Designing an antibody against Protein L

How can an antibody grip a surface made mostly of loops, where greasy side chains lie among charged groups and exposed backbone? It has to cover the nonpolar parts while giving partners to the polar groups it takes out of water. That is the problem at this site on Protein L from Rhizobiaceae.

Target sequence: MAQFKNLEHLVQAGAPAFDKDWMPGQKVPNAGIYRCRTCGDEIVVHKAAAIPQIHHEHTVLGPVVWKLLVFAQKHPSRP

Starting antibody Fv: VH: EVQLVESGGGLVQPGGSLRLSCAASGFTTSNGYFHWVRKAPGKGLEWVARIDQSTGRTRYADSVKGRFTISADTSKNTAYLQMNSLRAEDTAVYYCSRNFLESLTLKSYWGQGTLVTVSS VL: DIQMTQSPSSLSASVGDRVTITCRASQDIYYMFAWYQEKPGKAPKLLIYSADLLQSGVPSRFSGSRSGTDFTLTISSLQPEDFATYYCQQSNSKGSTFGQGTKVEIK

Antibody residues are marked HC for heavy chain or LC for light chain and numbered sequentially along each; unmarked residues belong to the target. All structures and binding outcomes here are computed predictions, not experimental results.

What follows from changing LC tyrosine 30 to glycine and LC serine 91 to aspartate? The tyrosine hydrogen-bonds to Arg35 and covers Arg37 through Gly40, while the serine touches Val60 and Leu61. By the model, this variant is less likely to bind than the start. The aspartate gains a backbone hydrogen bond with Thr59, but the glycine only grazes Thr38, so losing the ring is the probable cost.

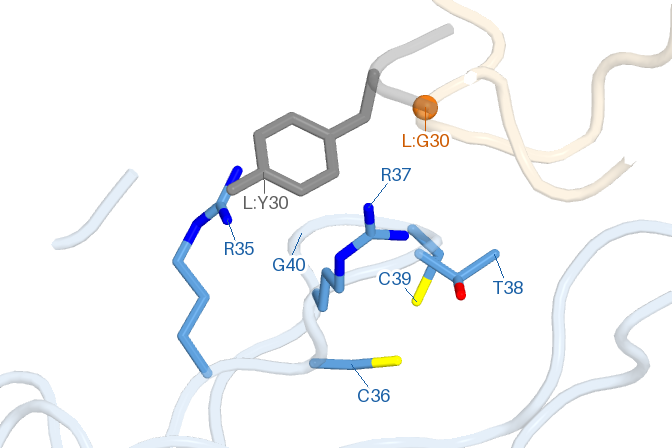
LC tyrosine 30 to glycine, with the old side chain gray, the new residue orange and target residues Arg35 through Gly40 blue. Here and below, any dashes link polar atoms that lie close in one sampled model; a bond that most other predictions lack is treated as absent in the text.

How does the start respond to HC leucine 106 to phenylalanine with LC phenylalanine 33 to leucine? HC Leu106 rests on Val60 and Leu61, and LC Phe33 hardly reaches Leu61. The model finds binding less likely. The new ring spans Thr59 through Gly62, but LC Ala34 loses Leu61 and HC Leu104 loses Val65, which suggests crowding.

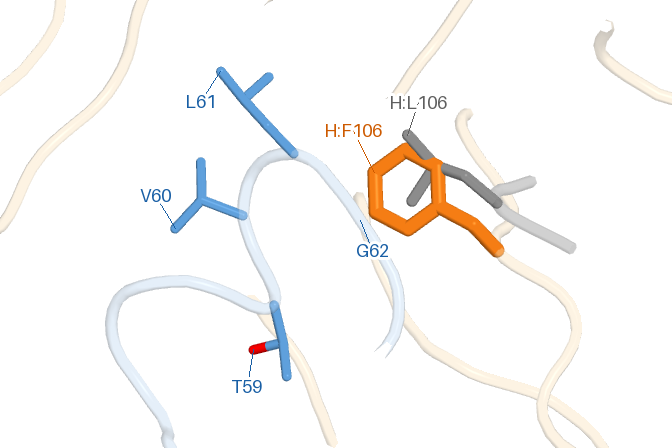
HC leucine 106 to phenylalanine, beside Thr59 through Gly62.

What about LC tyrosine 30 to lysine with LC tyrosine 49 to glutamine? The first ring covers Arg37 through Gly40; the second, in the framework, skims Leu61 through Pro63. Binding is predicted to be far less likely, and no reliable arrangement of the complex emerges. Lysine near Arg35 and Arg37 may be repelled, though either mutation could be responsible.

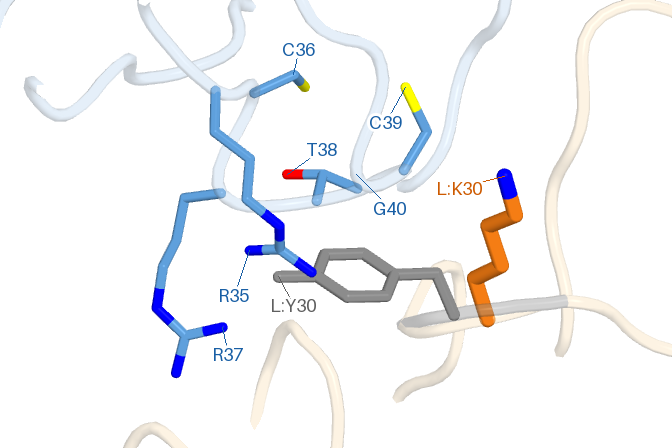
LC tyrosine 30 to lysine, with Arg35 through Gly40.

What happens with LC tyrosine 31 to alanine, LC phenylalanine 33 to leucine and LC serine 91 to valine? The tyrosine lies against Arg37 and Thr38, the phenylalanine grazes Leu61, and the serine meets Val60 and Leu61. This design is less likely to bind, by the model. LC Ala31 keeps the backbone hydrogen bond to Thr38 but no longer covers Arg37, a plausible part of the cost.

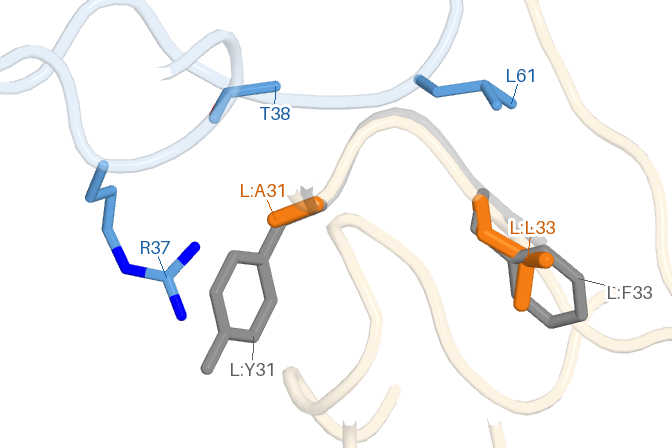
LC tyrosine 31 to alanine and LC phenylalanine 33 to leucine, near Arg37, Thr38 and Leu61.

How do LC tyrosine 49 to phenylalanine, LC serine 50 to tyrosine and LC serine 93 to glycine fare? LC Ser50 hydrogen-bonds with Arg37 and Leu61, while the other two scarcely meet the target. The model rates binding less likely, so the start remains the running best. LC Tyr50 bonds to the backbone of Gly62 and Pro63 instead, and the antibody shifts, perhaps because the ring needs more room.

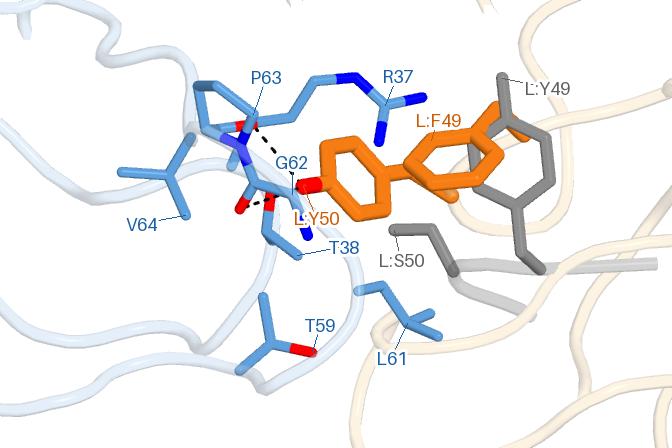
LC serine 50 to tyrosine and LC tyrosine 49 to phenylalanine, near Arg37, Thr38 and Leu61 through Val64.

What comes of HC leucine 104 to arginine, LC tyrosine 30 to phenylalanine and LC serine 91 to aspartate? The leucine touches Met23 and Val65, the tyrosine bonds to Arg35, and the serine meets Val60 and Leu61. By the model, this design is more likely to bind, and it becomes the running best. HC Arg104 forms a salt bridge with Asp21, LC Asp91 hydrogen-bonds to Thr59 and the Val60 backbone, and LC Phe30 keeps a ring on Cys39 and Gly40. The new polar pairings probably help, although no mutation is tested alone.

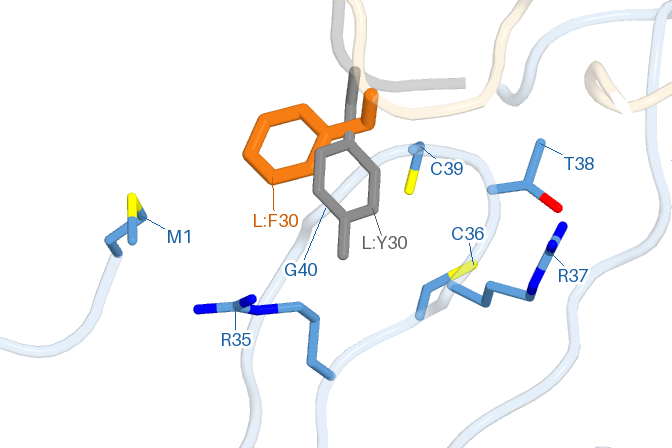
LC tyrosine 30 to phenylalanine, beside Met1 and Arg35 through Gly40.

Where do HC asparagine 99 to tyrosine, HC leucine 101 to tyrosine and LC tyrosine 31 to phenylalanine lead? The asparagine grazes Val60, the leucine rests on Gly62 and Pro63, and the tyrosine covers Arg37 and Thr38. Binding becomes more likely in the model, and all three are carried forward. Both new tyrosines press on Val60, and HC Tyr101 hydrogen-bonds to the backbone of Val60 and Gly62. LC Phe31 keeps the old contacts, so the gain plausibly comes from enclosing the Val60 loop.

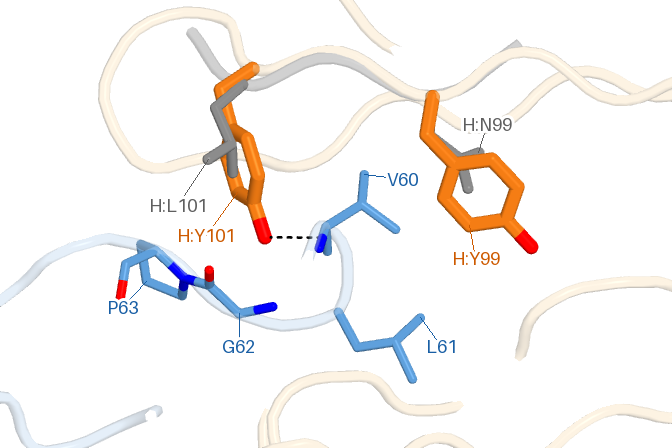
HC leucine 101 to tyrosine and HC asparagine 99 to tyrosine, around Val60 through Pro63.

What if the next step changes HC arginine 104 to tryptophan, LC serine 50 to methionine and LC serine 93 to asparagine? These residues respectively pair with Asp21, bond with Arg37 and Leu61, and touch Glu57. The model judges binding far less likely and cannot place the antibody with confidence. Tryptophan cannot form the salt bridge and methionine lacks serine's hydroxyl, either of which might matter.

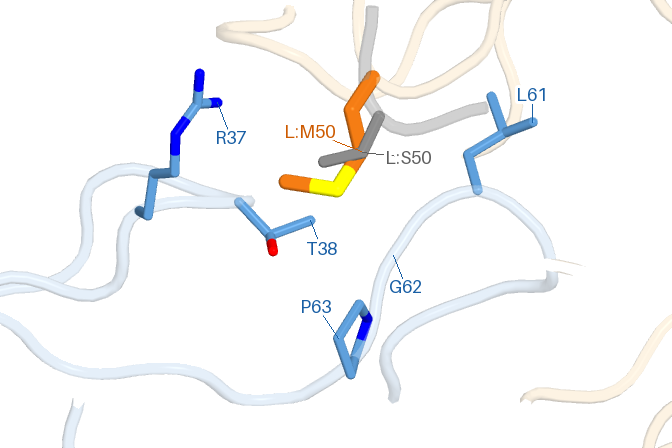
LC serine 50 to methionine, with Arg37, Thr38 and Leu61 through Pro63.

What is the effect of LC phenylalanine 31 to tryptophan with LC aspartate 91 to tryptophan? The phenylalanine covers Arg37 and Thr38, and the aspartate bonds to Thr59 and Val60. This pair is far less likely to bind, by the model, and yields no trustworthy complex. A bulky ring at LC position 91 may both break hydrogen bonds and obstruct the target loop.

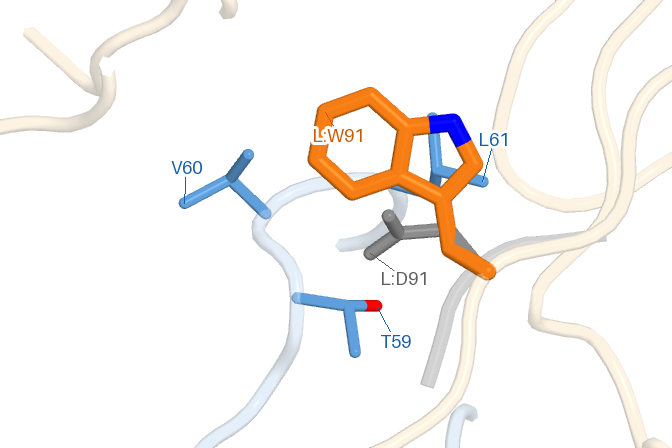
LC aspartate 91 to tryptophan, with Thr59, Val60 and Leu61.

How about LC isoleucine 29 to tyrosine, LC phenylalanine 30 to isoleucine and LC methionine 32 to isoleucine? The first grazes Thr38, the second touches Met1, Cys39 and Gly40, and the third meets Thr38, Cys39 and Thr59. The prediction makes binding far less likely. With no dependable structure to inspect, a reshaped antibody loop is only a guess at the cause.

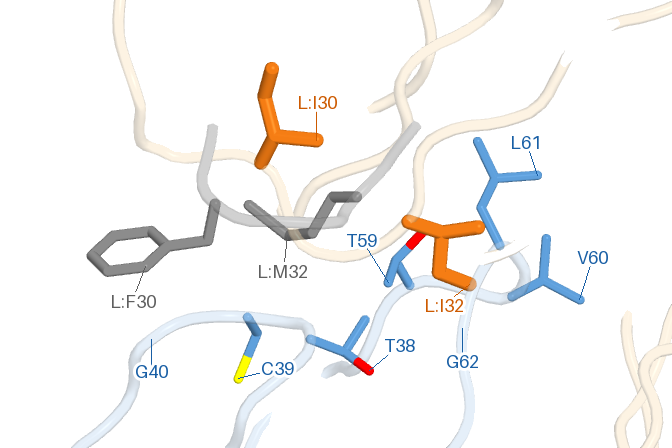
LC phenylalanine 30 to isoleucine and LC methionine 32 to isoleucine, laid onto the earlier pose near Thr38, Cys39, Gly40 and Thr59.

What do LC aspartate 52 to methionine and LC serine 93 to aspartate do? The original aspartate forms a salt bridge with Arg37, and the serine touches Glu57. According to the model, binding is less likely. LC Met52 finds no lasting contact and LC Asp93 sits against Glu57, so the step appears to remove an attraction and add a repulsion.

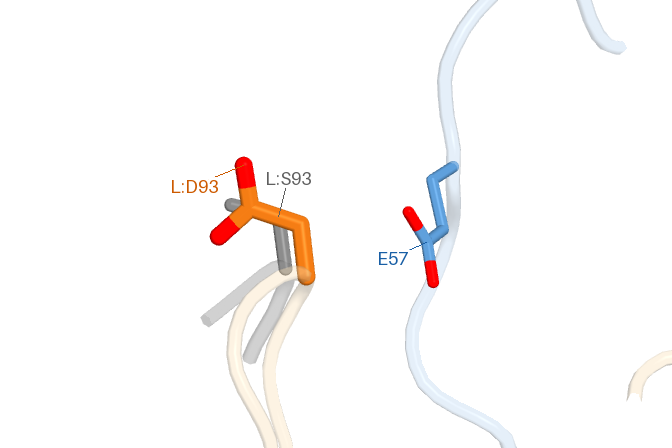
LC serine 93 to aspartate, beside Glu57.

How does the running best take HC tyrosine 101 to arginine with LC aspartate 52 to glutamate? The tyrosine bonds to the Val60 and Gly62 backbone, and the aspartate pairs with Arg37. The variant is modelled as less likely to bind. Glutamate preserves the salt bridge, whereas arginine trades the tyrosine's bonds for one to the Thr59 backbone, making it the likelier cause.

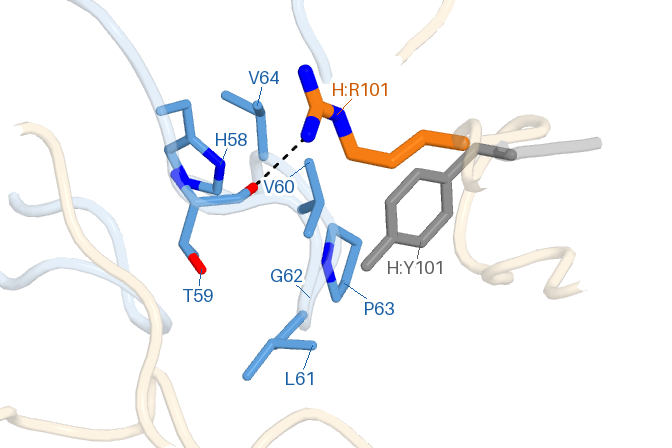
HC tyrosine 101 to arginine, along His58 through Val64.

What results from HC tyrosine 101 to leucine, LC phenylalanine 30 to tyrosine and LC phenylalanine 31 to tyrosine, all starting residues? The outgoing HC ring meets Val60, Gly62 and Pro63, and the LC rings cover Met1 and Arg37 through Gly40. Binding is far less likely, by the model. HC Leu101 touches only Pro63, LC Tyr30 loses Met1, and LC Tyr31 keeps the same contacts. The missing backbone bonds at HC position 101 probably contribute, but may not explain so large a drop.

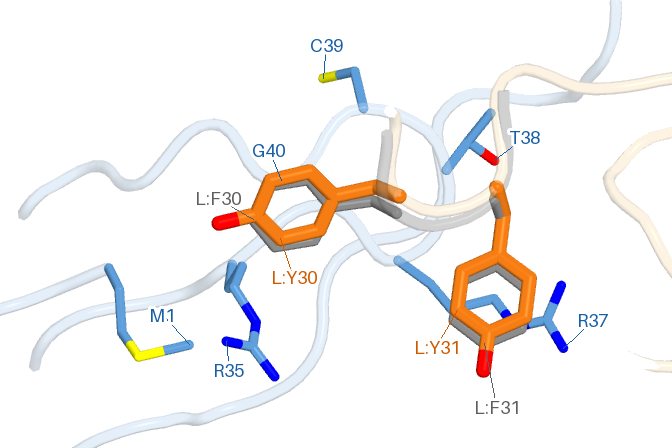
LC phenylalanine 30 to tyrosine and LC phenylalanine 31 to tyrosine, near Met1, Arg35 and Arg37 through Gly40.

And HC tyrosine 101 to glutamate, LC phenylalanine 30 to isoleucine and LC leucine 53 to alanine? The tyrosine holds the Val60 loop, the phenylalanine touches Met1, Cys39 and Gly40, and the leucine rests on Pro63. The model considers this design less likely to bind. HC Glu101 bonds to the Val64 backbone but leaves Val60, LC Ile30 retains only Cys39, and LC Ala53 makes no steady contact. Thinner packing is a reasonable explanation.

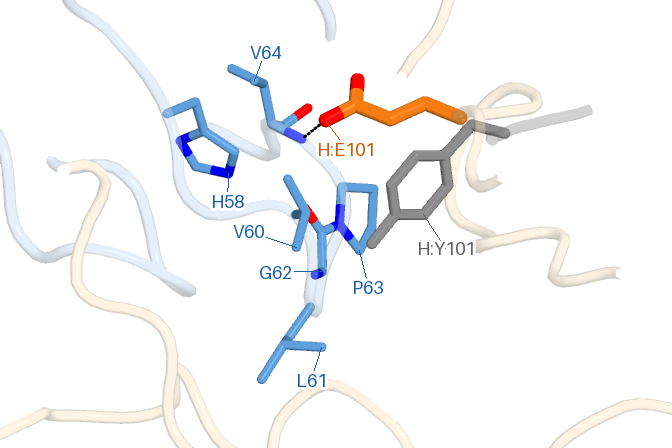
HC tyrosine 101 to glutamate, near His58 and Val60 through Val64.

What follows HC tyrosine 101 to isoleucine, LC leucine 53 to glutamate and LC serine 93 to alanine? The old residues contact the Val60 loop, Pro63 and Glu57, respectively. Binding comes out less likely in the model. HC Ile101 touches Gly62 and Pro63 without hydrogen bonds, LC Glu53 loses Pro63, and LC Ala93 still meets Glu57. The first two changes seem to loosen the hold on the loop.

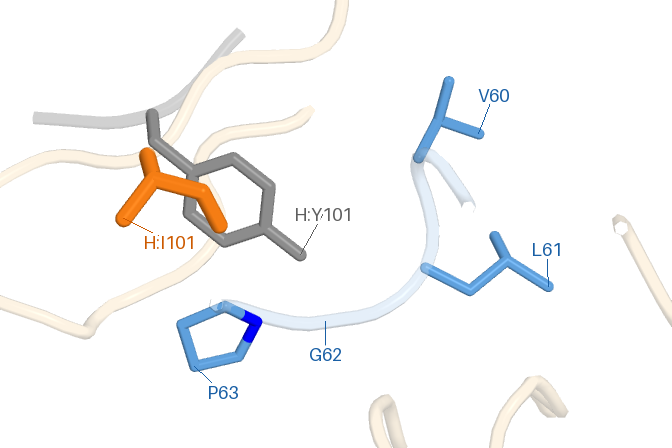
HC tyrosine 101 to isoleucine, beside Val60 through Pro63.

How do HC leucine 106 to asparagine and LC alanine 34 to glycine turn out? The leucine now only brushes Val60, and the alanine lies against Leu61. By the model, the result is far less likely to bind. LC Gly34 hardly reaches Leu61, HC Asn106 still brushes Val60, and HC Tyr101 loses its bond to Val60. The original pair may provide a nonpolar lining that matters more than its sparse contacts suggest.

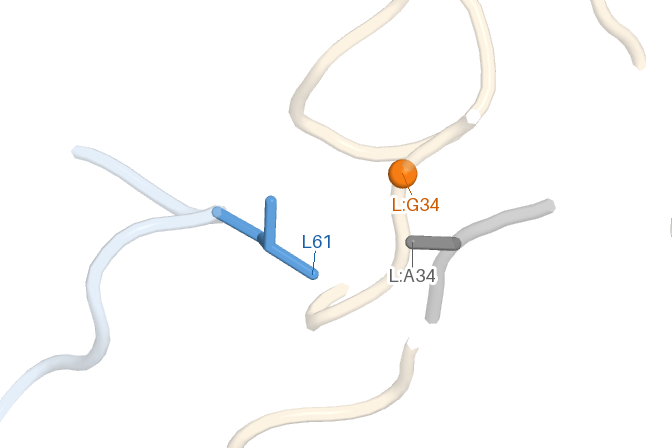
LC alanine 34 to glycine, beside Leu61.

What happens with HC tyrosine 33 to arginine and LC aspartate 28 to tryptophan? The tyrosine bonds to the His58 backbone and touches Val60, while the aspartate has no stable partner on the target. The model finds this design more likely to bind, and both mutations are kept. HC Arg33 repeats the tyrosine's contacts and LC Trp28 merely grazes Met1, so contacts do not explain the gain. Added positive charge near Glu57 is one possibility.

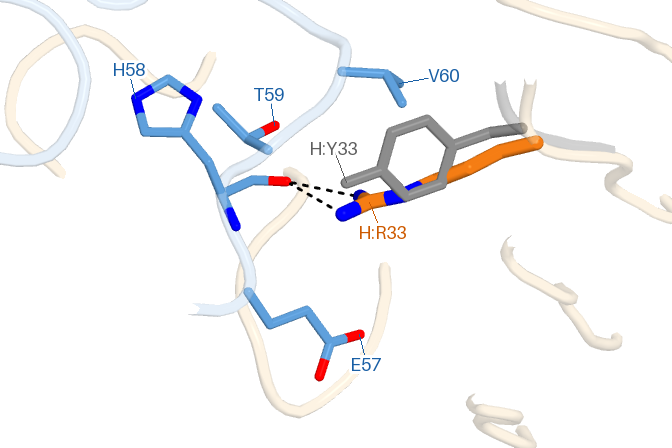
HC tyrosine 33 to arginine, beside Glu57 through Val60.

The overall best design carries HC Arg33, HC Tyr99, HC Tyr101, HC Arg104, LC Trp28, LC Phe30, LC Phe31 and LC Asp91. By the model, it is far more likely to bind than the start, and its interface is predicted with confidence.

Final sequence: VH: EVQLVESGGGLVQPGGSLRLSCAASGFTTSNGRFHWVRKAPGKGLEWVARIDQSTGRTRYADSVKGRFTISADTSKNTAYLQMNSLRAEDTAVYYCSRYFYESRTLKSYWGQGTLVTVSS VL: DIQMTQSPSSLSASVGDRVTITCRASQWIFFMFAWYQEKPGKAPKLLIYSADLLQSGVPSRFSGSRSGTDFTLTISSLQPEDFATYYCQQDNSKGSTFGQGTKVEIK

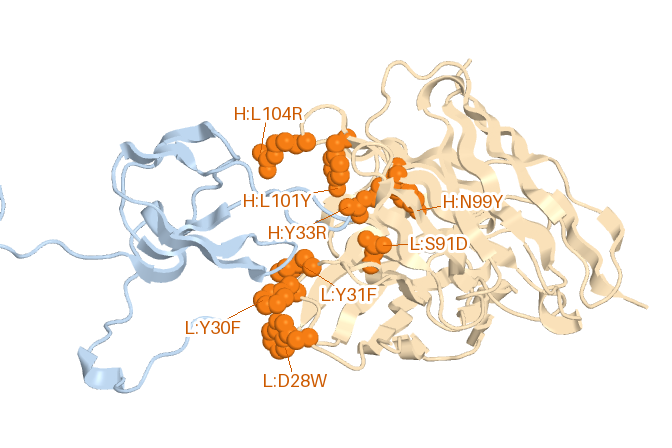
The whole final complex, with the target pale blue, the antibody pale orange and side chains that differ from the start as orange spheres.

The predictions favor a binder that surrounds the loop from Thr59 to Pro63 with both packing and hydrogen bonds. Tyrosines at HC positions 99 and 101 and aspartate at LC position 91 fill that role, supported by nonpolar HC Leu106, LC Ala34 and LC Leu53 and by small, polar LC Ser50. Along Arg37 through Gly40, they favor phenylalanines at LC positions 30 and 31 beside LC Met32. Charges are best met by their opposites: HC Arg104 for Asp21, HC Arg50 and HC Arg59 for Glu57 with HC Arg33 nearby, and LC Asp52 for Arg37.

The predictions disfavor removing the rings at LC positions 30 and 31, replacing HC Tyr101, putting large side chains at LC positions 50 or 91, stripping the lining around Leu61, and placing an acid beside Glu57. Because every step combines mutations, each preference at a single position remains an inference.